# Side-chain swaps in a nanobody against an actinomycete acyl-CoA thioesterase

The nanobody covers a patch of this acyl-CoA thioesterase where helices meet a strand and neighbouring loops, mixing hydrophobic side chains with polar groups and exposed backbone. All structures and effects described here come from computer prediction, not experiment.

Target: MNNAVALEYLEAGRWDWMGRQGIVHGDRVVAVVASIQLDYLAEIPRGEVEVRTRLESPTEAEIADDDLTFRARFRQRLHLPQVPGPAVDALVTVAFLDTELRCLVSMQDFLAAAAPADGAAYYRVECR

Starting nanobody: QVQLVESGGGLAQAGGSLRLSCAASGRTSSIFAMAWFRQPPGKEREFVAAGIFVLGKTYYADSVKGRFTISRDNAKNTVYLQMNSLKPEDTAVYYCAASYVDAIDQPSEYTYWGQGTQVTVSS

Numbering runs sequentially along each chain, not by an antibody scheme. Every swap is in the nanobody, and each mutant is compared with the template, the best design so far.

At the outset, the nanobody's CDR1 reaches target Asp66, Leu68 and the helix bearing Met107, Gln108 and Leu111. CDR2 lies near target Gln21 and Leu111, while CDR3 spans target Trp17, Leu55 to Pro58, and Ile63.

## Y100N/T111H

This CDR3 pair is predicted to impair binding. In the template, Tyr100 rests against target Pro58, Ile63 and Leu68, and Thr111 grazes target Ile63. The mutant cannot be placed reliably. Losing an aromatic ring from a hydrophobic patch is a plausible cause, but the swaps are not separated here.

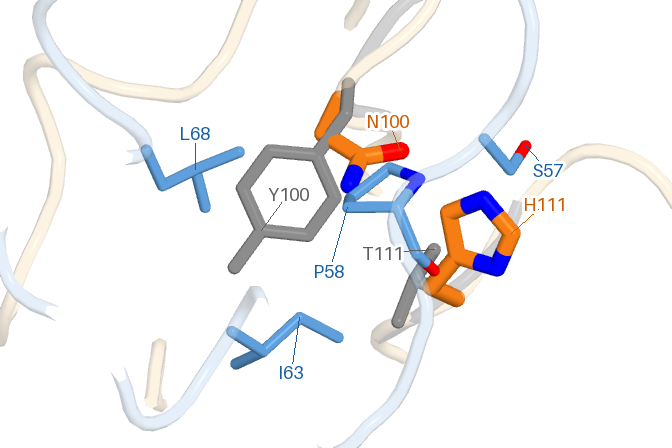
Y100N/T111H is overlaid on the template's pose near target Pro58, Ile63 and Leu68, with old side chains gray, new ones orange and target residues blue. Each close-up shows one of several predicted models, with close polar atoms joined by dashes; the discussion ignores those that don't recur across predictions.

## R27P

R27P, in CDR1, is predicted to be roughly neutral, and the template stays. Arg27 forms a salt bridge with target Asp66 and hydrogen-bonds to the backbone of target Ile63 and Asp65; proline holds no lasting contact. Nanobody Asp102 gains contacts with target Trp17 and the Leu55 backbone, perhaps offsetting the loss.

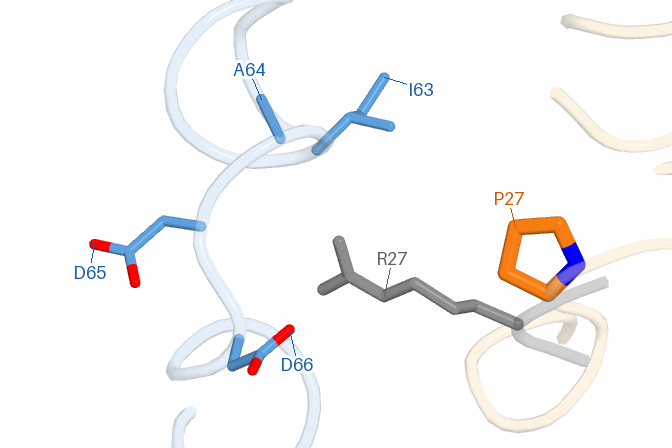
R27P is shown beside target Ile63, Asp65 and Asp66.

## Y100W

Tryptophan at CDR3 position 100 is expected to hurt. Tyrosine's fit against target Pro58, Ile63 and Leu68 gives way to an uncertain placement of the nanobody. Aromatic character alone seems insufficient, and the larger ring may not fit.

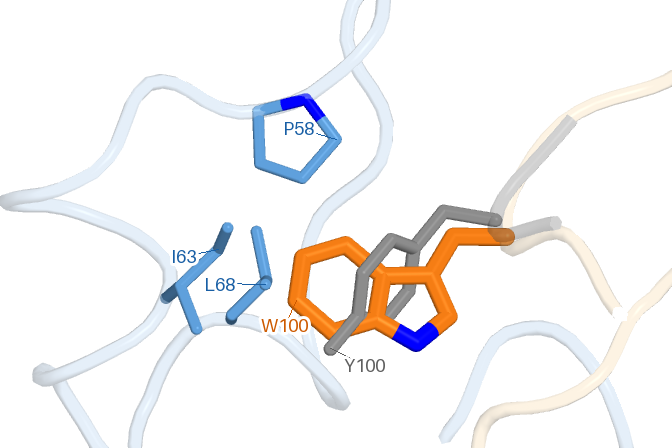
Y100W is shown with target Pro58, Ile63 and Leu68.

## I31T/V101T

The I31T/V101T mutant is predicted to bind much more tightly and becomes the template. In CDR1, Thr31 keeps isoleucine's backbone hydrogen bond to target Gln108. In CDR3, Thr101 retains valine's contacts with target Leu55 and Ser57 and adds Glu56.

CDR1 also settles further: Ser29 meets target Gln108, Ser30 meets Thr69 and Phe32 meets Trp17, although Arg27 loses its bond to the target's Ile63 backbone. Threonine keeps the β-branch while adding a hydroxyl, which may suit these partly polar sites. Neither swap can be credited alone.

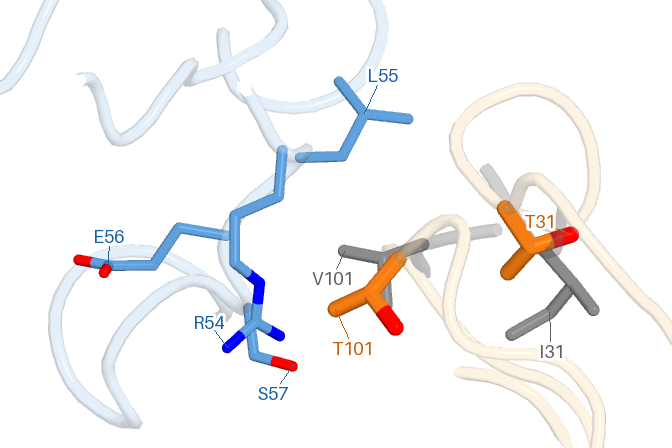
I31T/V101T is shown with target Leu55, Glu56 and Ser57.

## T111P

A large loss in binding is predicted for T111P. Thr111, in CDR3, only brushes target Ser57 and Ile63, yet the mutant has no dependable binding position. Such light contacts hardly explain this; proline may distort the loop's backbone.

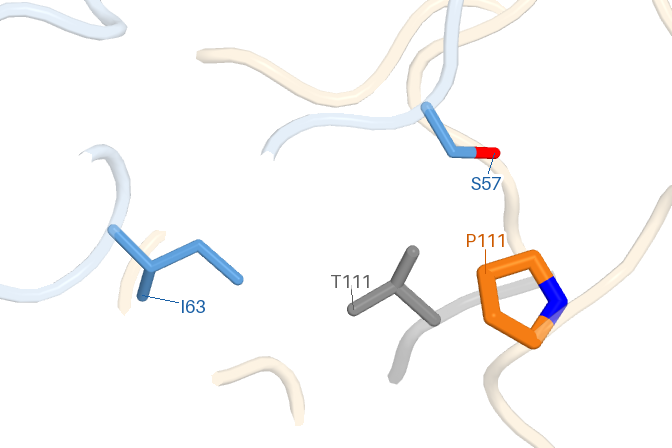
T111P is shown near target Ser57 and Ile63.

## Y100N

On its own, Y100N is predicted to be strongly deleterious. The nanobody adopts a different pose, with Asn100 hydrogen-bonding through its backbone to target Ser57 in place of tyrosine's packing against Pro58, Ile63 and Leu68. A small amide is probably a poor cover for that hydrophobic patch.

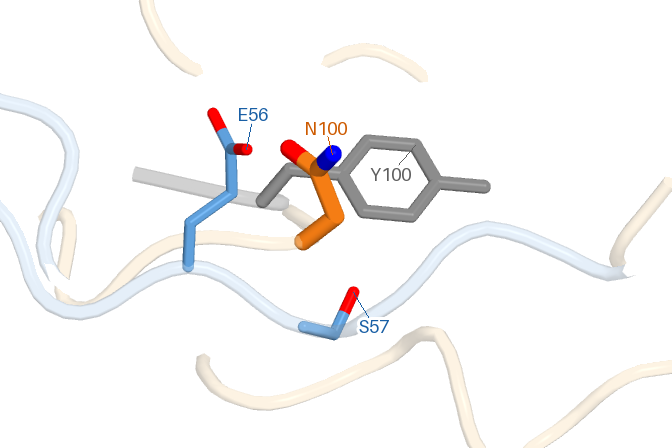
Y100N is shown by target Glu56 and Ser57, with the old binder overlaid on the new pose.

## S29E/Y100M

Together, S29E and Y100M are expected to hurt badly. The template sets CDR1 Ser29 against target Gln108 and CDR3 Tyr100 on its hydrophobic patch, whereas the mutant's pose is unresolved. Glutamate adds bulk and charge, and methionine lacks a flat ring; either could be responsible.

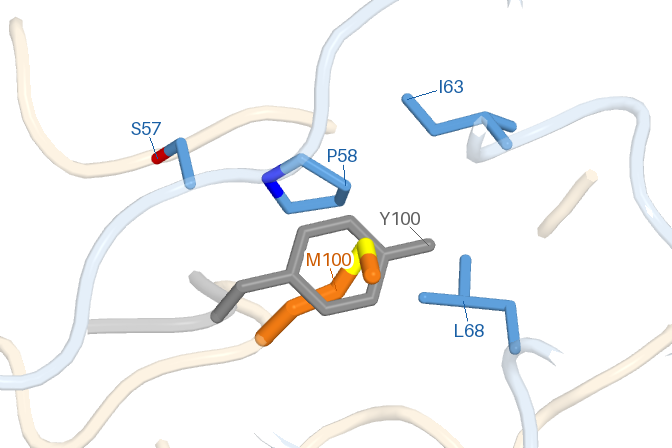
Y100M is overlaid on the template's pose near target Pro58, Ile63 and Leu68.

## I52V/V54R

These CDR2 swaps are predicted to improve binding, and both are carried forward. Position 52 stays marginal, its faint contact moving from target Gln21 to Leu111. Nanobody Arg54 keeps valine's packing against target Gln108, Leu111 and Ala112, gives up Tyr122 and adds a hydrogen bond to Gln108. Nanobody Leu55 now reaches target Ile23. Arginine's long stem and polar tip may suit this mixed helix face, though its share of the gain is untested.

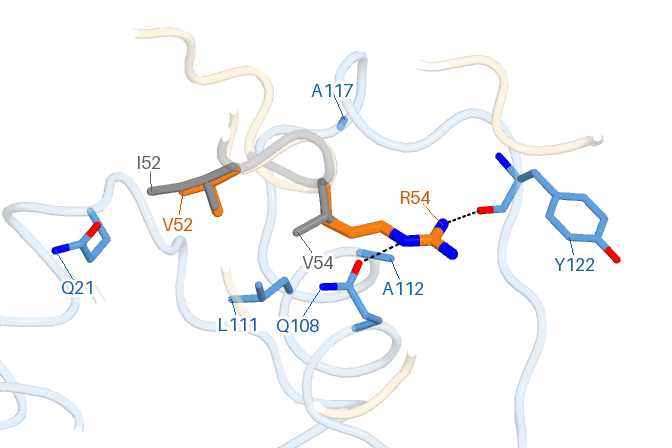
I52V/V54R is shown with target Gln21, Gln108, Leu111, Ala112 and Tyr122.

## F32L

With F32L, the nanobody is predicted to bind far more weakly. Phe32, in CDR1, nestles among target Trp17, Leu55, Met107 and Leu111, and the leucine mutant finds no convincing pose. Leucine is hydrophobic too, so the ring's size and flat shape probably matter.

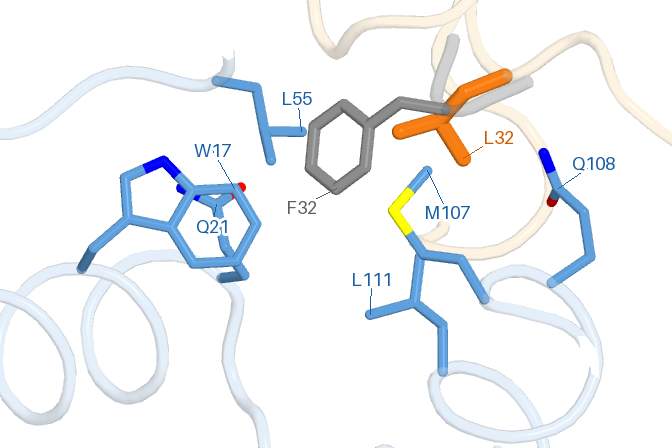
F32L is shown among target Trp17, Leu55, Met107 and Leu111.

## D102E

Lengthening CDR3 Asp102 to glutamate is predicted to impair binding severely. Both residues hydrogen-bond to target Trp17 and the Leu55 backbone, and both lie against target Trp17 and Arg54, so local contacts do not explain the result. In CDR1, however, Ser29 loses its backbone bond to target Gln108 and Ser30 leaves target Thr69. The extra methylene may nudge the whole nanobody.

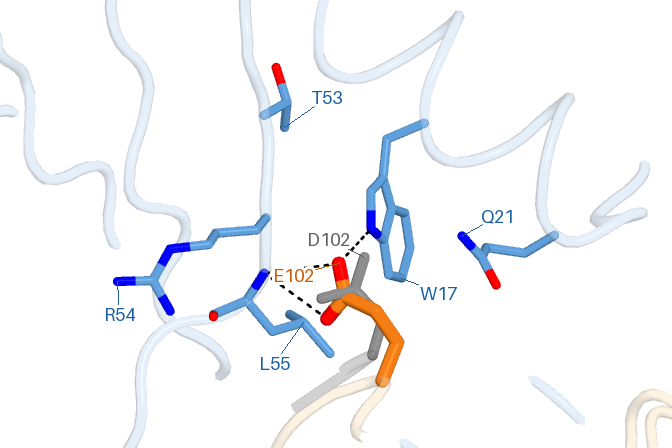
D102E is shown with target Trp17, Arg54 and Leu55.

## S30I

S30I, in CDR1, is expected to hurt considerably. Isoleucine adds target Leu68 to serine's contact with Thr69, and nanobody Arg27 gains a hydrogen bond to target Thr69. But neighbouring Ser29 loses both its packing and its backbone bond with target Gln108, suggesting that bulk here pries the loop off the helix.

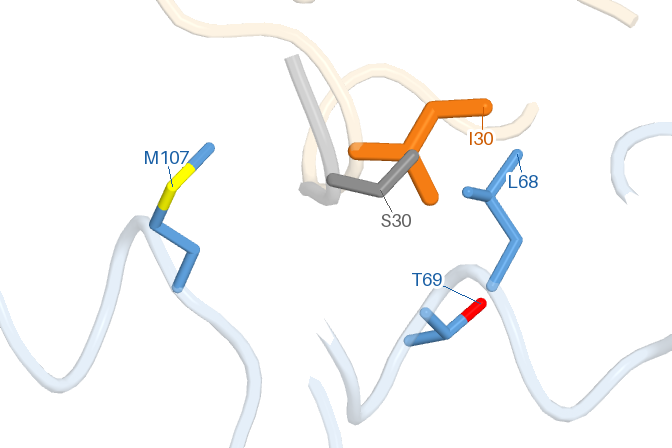
S30I is shown beside target Leu68, Thr69 and Met107.

## S30G

Glycine at the same position is predicted to be beneficial and joins the template. Where serine leans on target Thr69, Gly30 only skims Leu68, Thr69, Ser106 and Met107. Nanobody Thr28 (through its backbone) and Thr31 gain hydrogen bonds to target Gln108, and nanobody Glu109 gains one to target Ser57. Ser29's packing and nanobody Arg54's hydrogen bond, both with target Gln108, are lost. Glycine's small size and flexibility probably let CDR1 seat better.

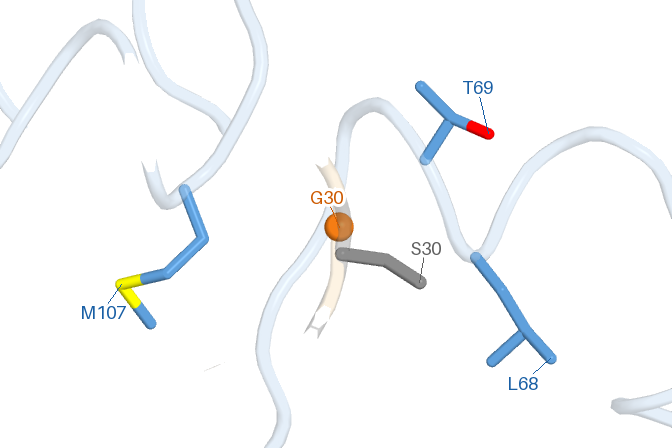
S30G is shown beside target Leu68, Thr69 and Met107.

## R27L/F32M

This CDR1 pair is predicted to weaken binding sharply. It removes Arg27's salt bridge to target Asp66 and Phe32's ring from the cluster around target Trp17, leaving the pose in doubt. Earlier single swaps make position 32 the likelier cause, though this mutant cannot establish that.

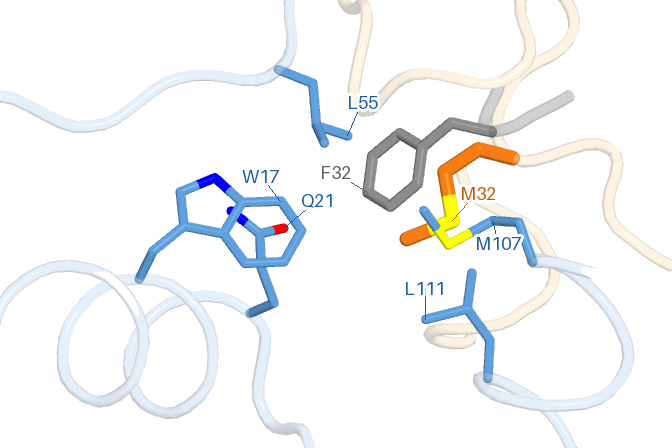
F32M is overlaid on the template's pose among target Trp17, Leu55, Met107 and Leu111.

## S29Y/D102T

S29Y/D102T is predicted to be highly deleterious. In the template, CDR1 Ser29 hydrogen-bonds to target Ser106, Gln108 and Glu126, while CDR3 Asp102 bonds to target Trp17 and the Leu55 backbone. No trustworthy complex emerges for the mutant. Tyrosine may crowd the former site, or threonine may fail to replace the carboxylate at the latter.

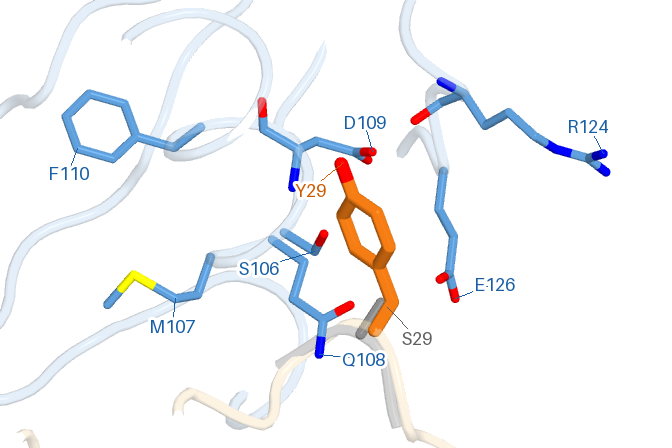
S29Y is overlaid on the template's pose near target Ser106, Gln108 and Glu126.

## F32P/V52I

Much weaker binding is predicted for F32P/V52I. Proline removes the hydrophobic anchor of CDR1, isoleucine replaces a CDR2 valine that just reaches target Leu111, and the nanobody's placement becomes unreliable. Since earlier templates carry Ile52, Pro32 is the stronger suspect.

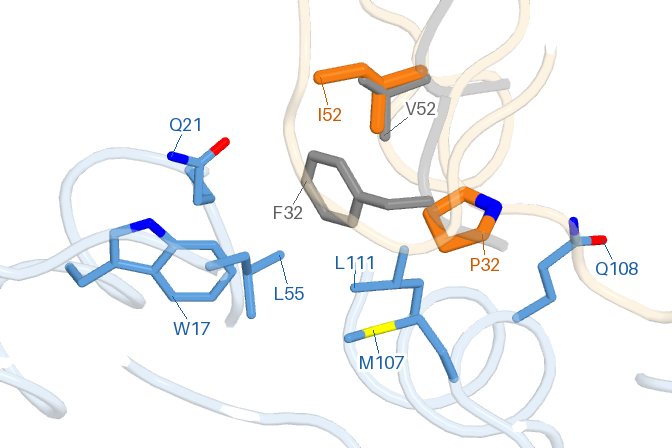
F32P/V52I is overlaid on the template's pose near target Trp17, Leu55, Met107 and Leu111.

## G30P

G30P is expected to hurt greatly. Proline presses on target Leu68 and Thr69, which glycine only skims, and nanobody Tyr100 gains contact with target Ile63. Yet the backbone bonds from Ser29 to target Ser106 and from Thr31 to target Gln108 disappear, as does the bond from CDR2 Lys57 to target Gln21. As with isoleucine, extra packing here seems to cost CDR1 its hydrogen bonds.

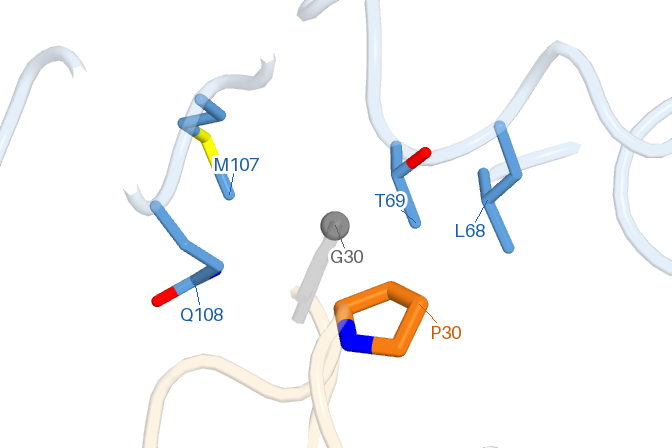
G30P is shown with target Leu68, Thr69 and Gln108.

## The resulting design

The best design carries S30G/I31T/I52V/V54R/V101T. It has a confidently modelled interface and is predicted to bind much more tightly than the starting nanobody.

Final nanobody: QVQLVESGGGLAQAGGSLRLSCAASGRTSGTFAMAWFRQPPGKEREFVAAGVFRLGKTYYADSVKGRFTISRDNAKNTVYLQMNSLKPEDTAVYYCAASYTDAIDQPSEYTYWGQGTQVTVSS

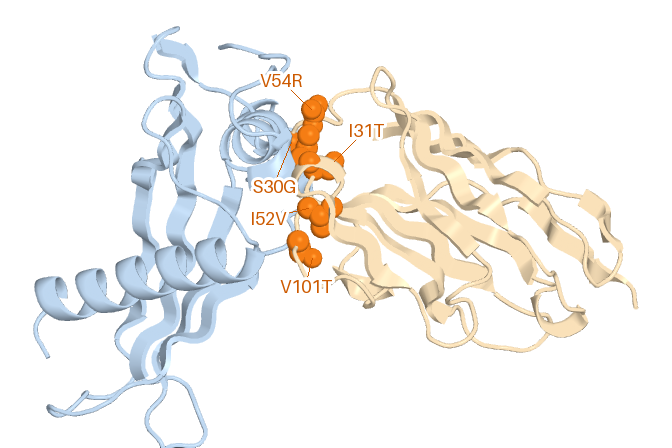
The final complex has the target in pale blue, the nanobody in pale orange and side chains that differ from the start as orange spheres.

## What this target wants

The predictions favor phenylalanine at nanobody position 32, among target Trp17, Leu55, Met107 and Leu111, and tyrosine at 100, over target Pro58 and Leu68. They also prefer aspartate to glutamate at 102, beside target Trp17.

Target Gln108 is the polar hub, bonding with nanobody Thr28, Ser29, Thr31 and framework Arg72. Glycine at 30 appears to seat that loop best. Thr31 with Thr101, and Val52 with Arg54, are favored as pairs, while the nanobody's Arg27 salt bridge looks dispensable on the starting design.

The modelled outcomes argue against replacing either aromatic anchor, adding bulk at 30 or placing proline at 111. Large residues at 29 are suspect, though seen only in double mutants. Extra local packing is a poor trade when it displaces CDR1 from target Gln108.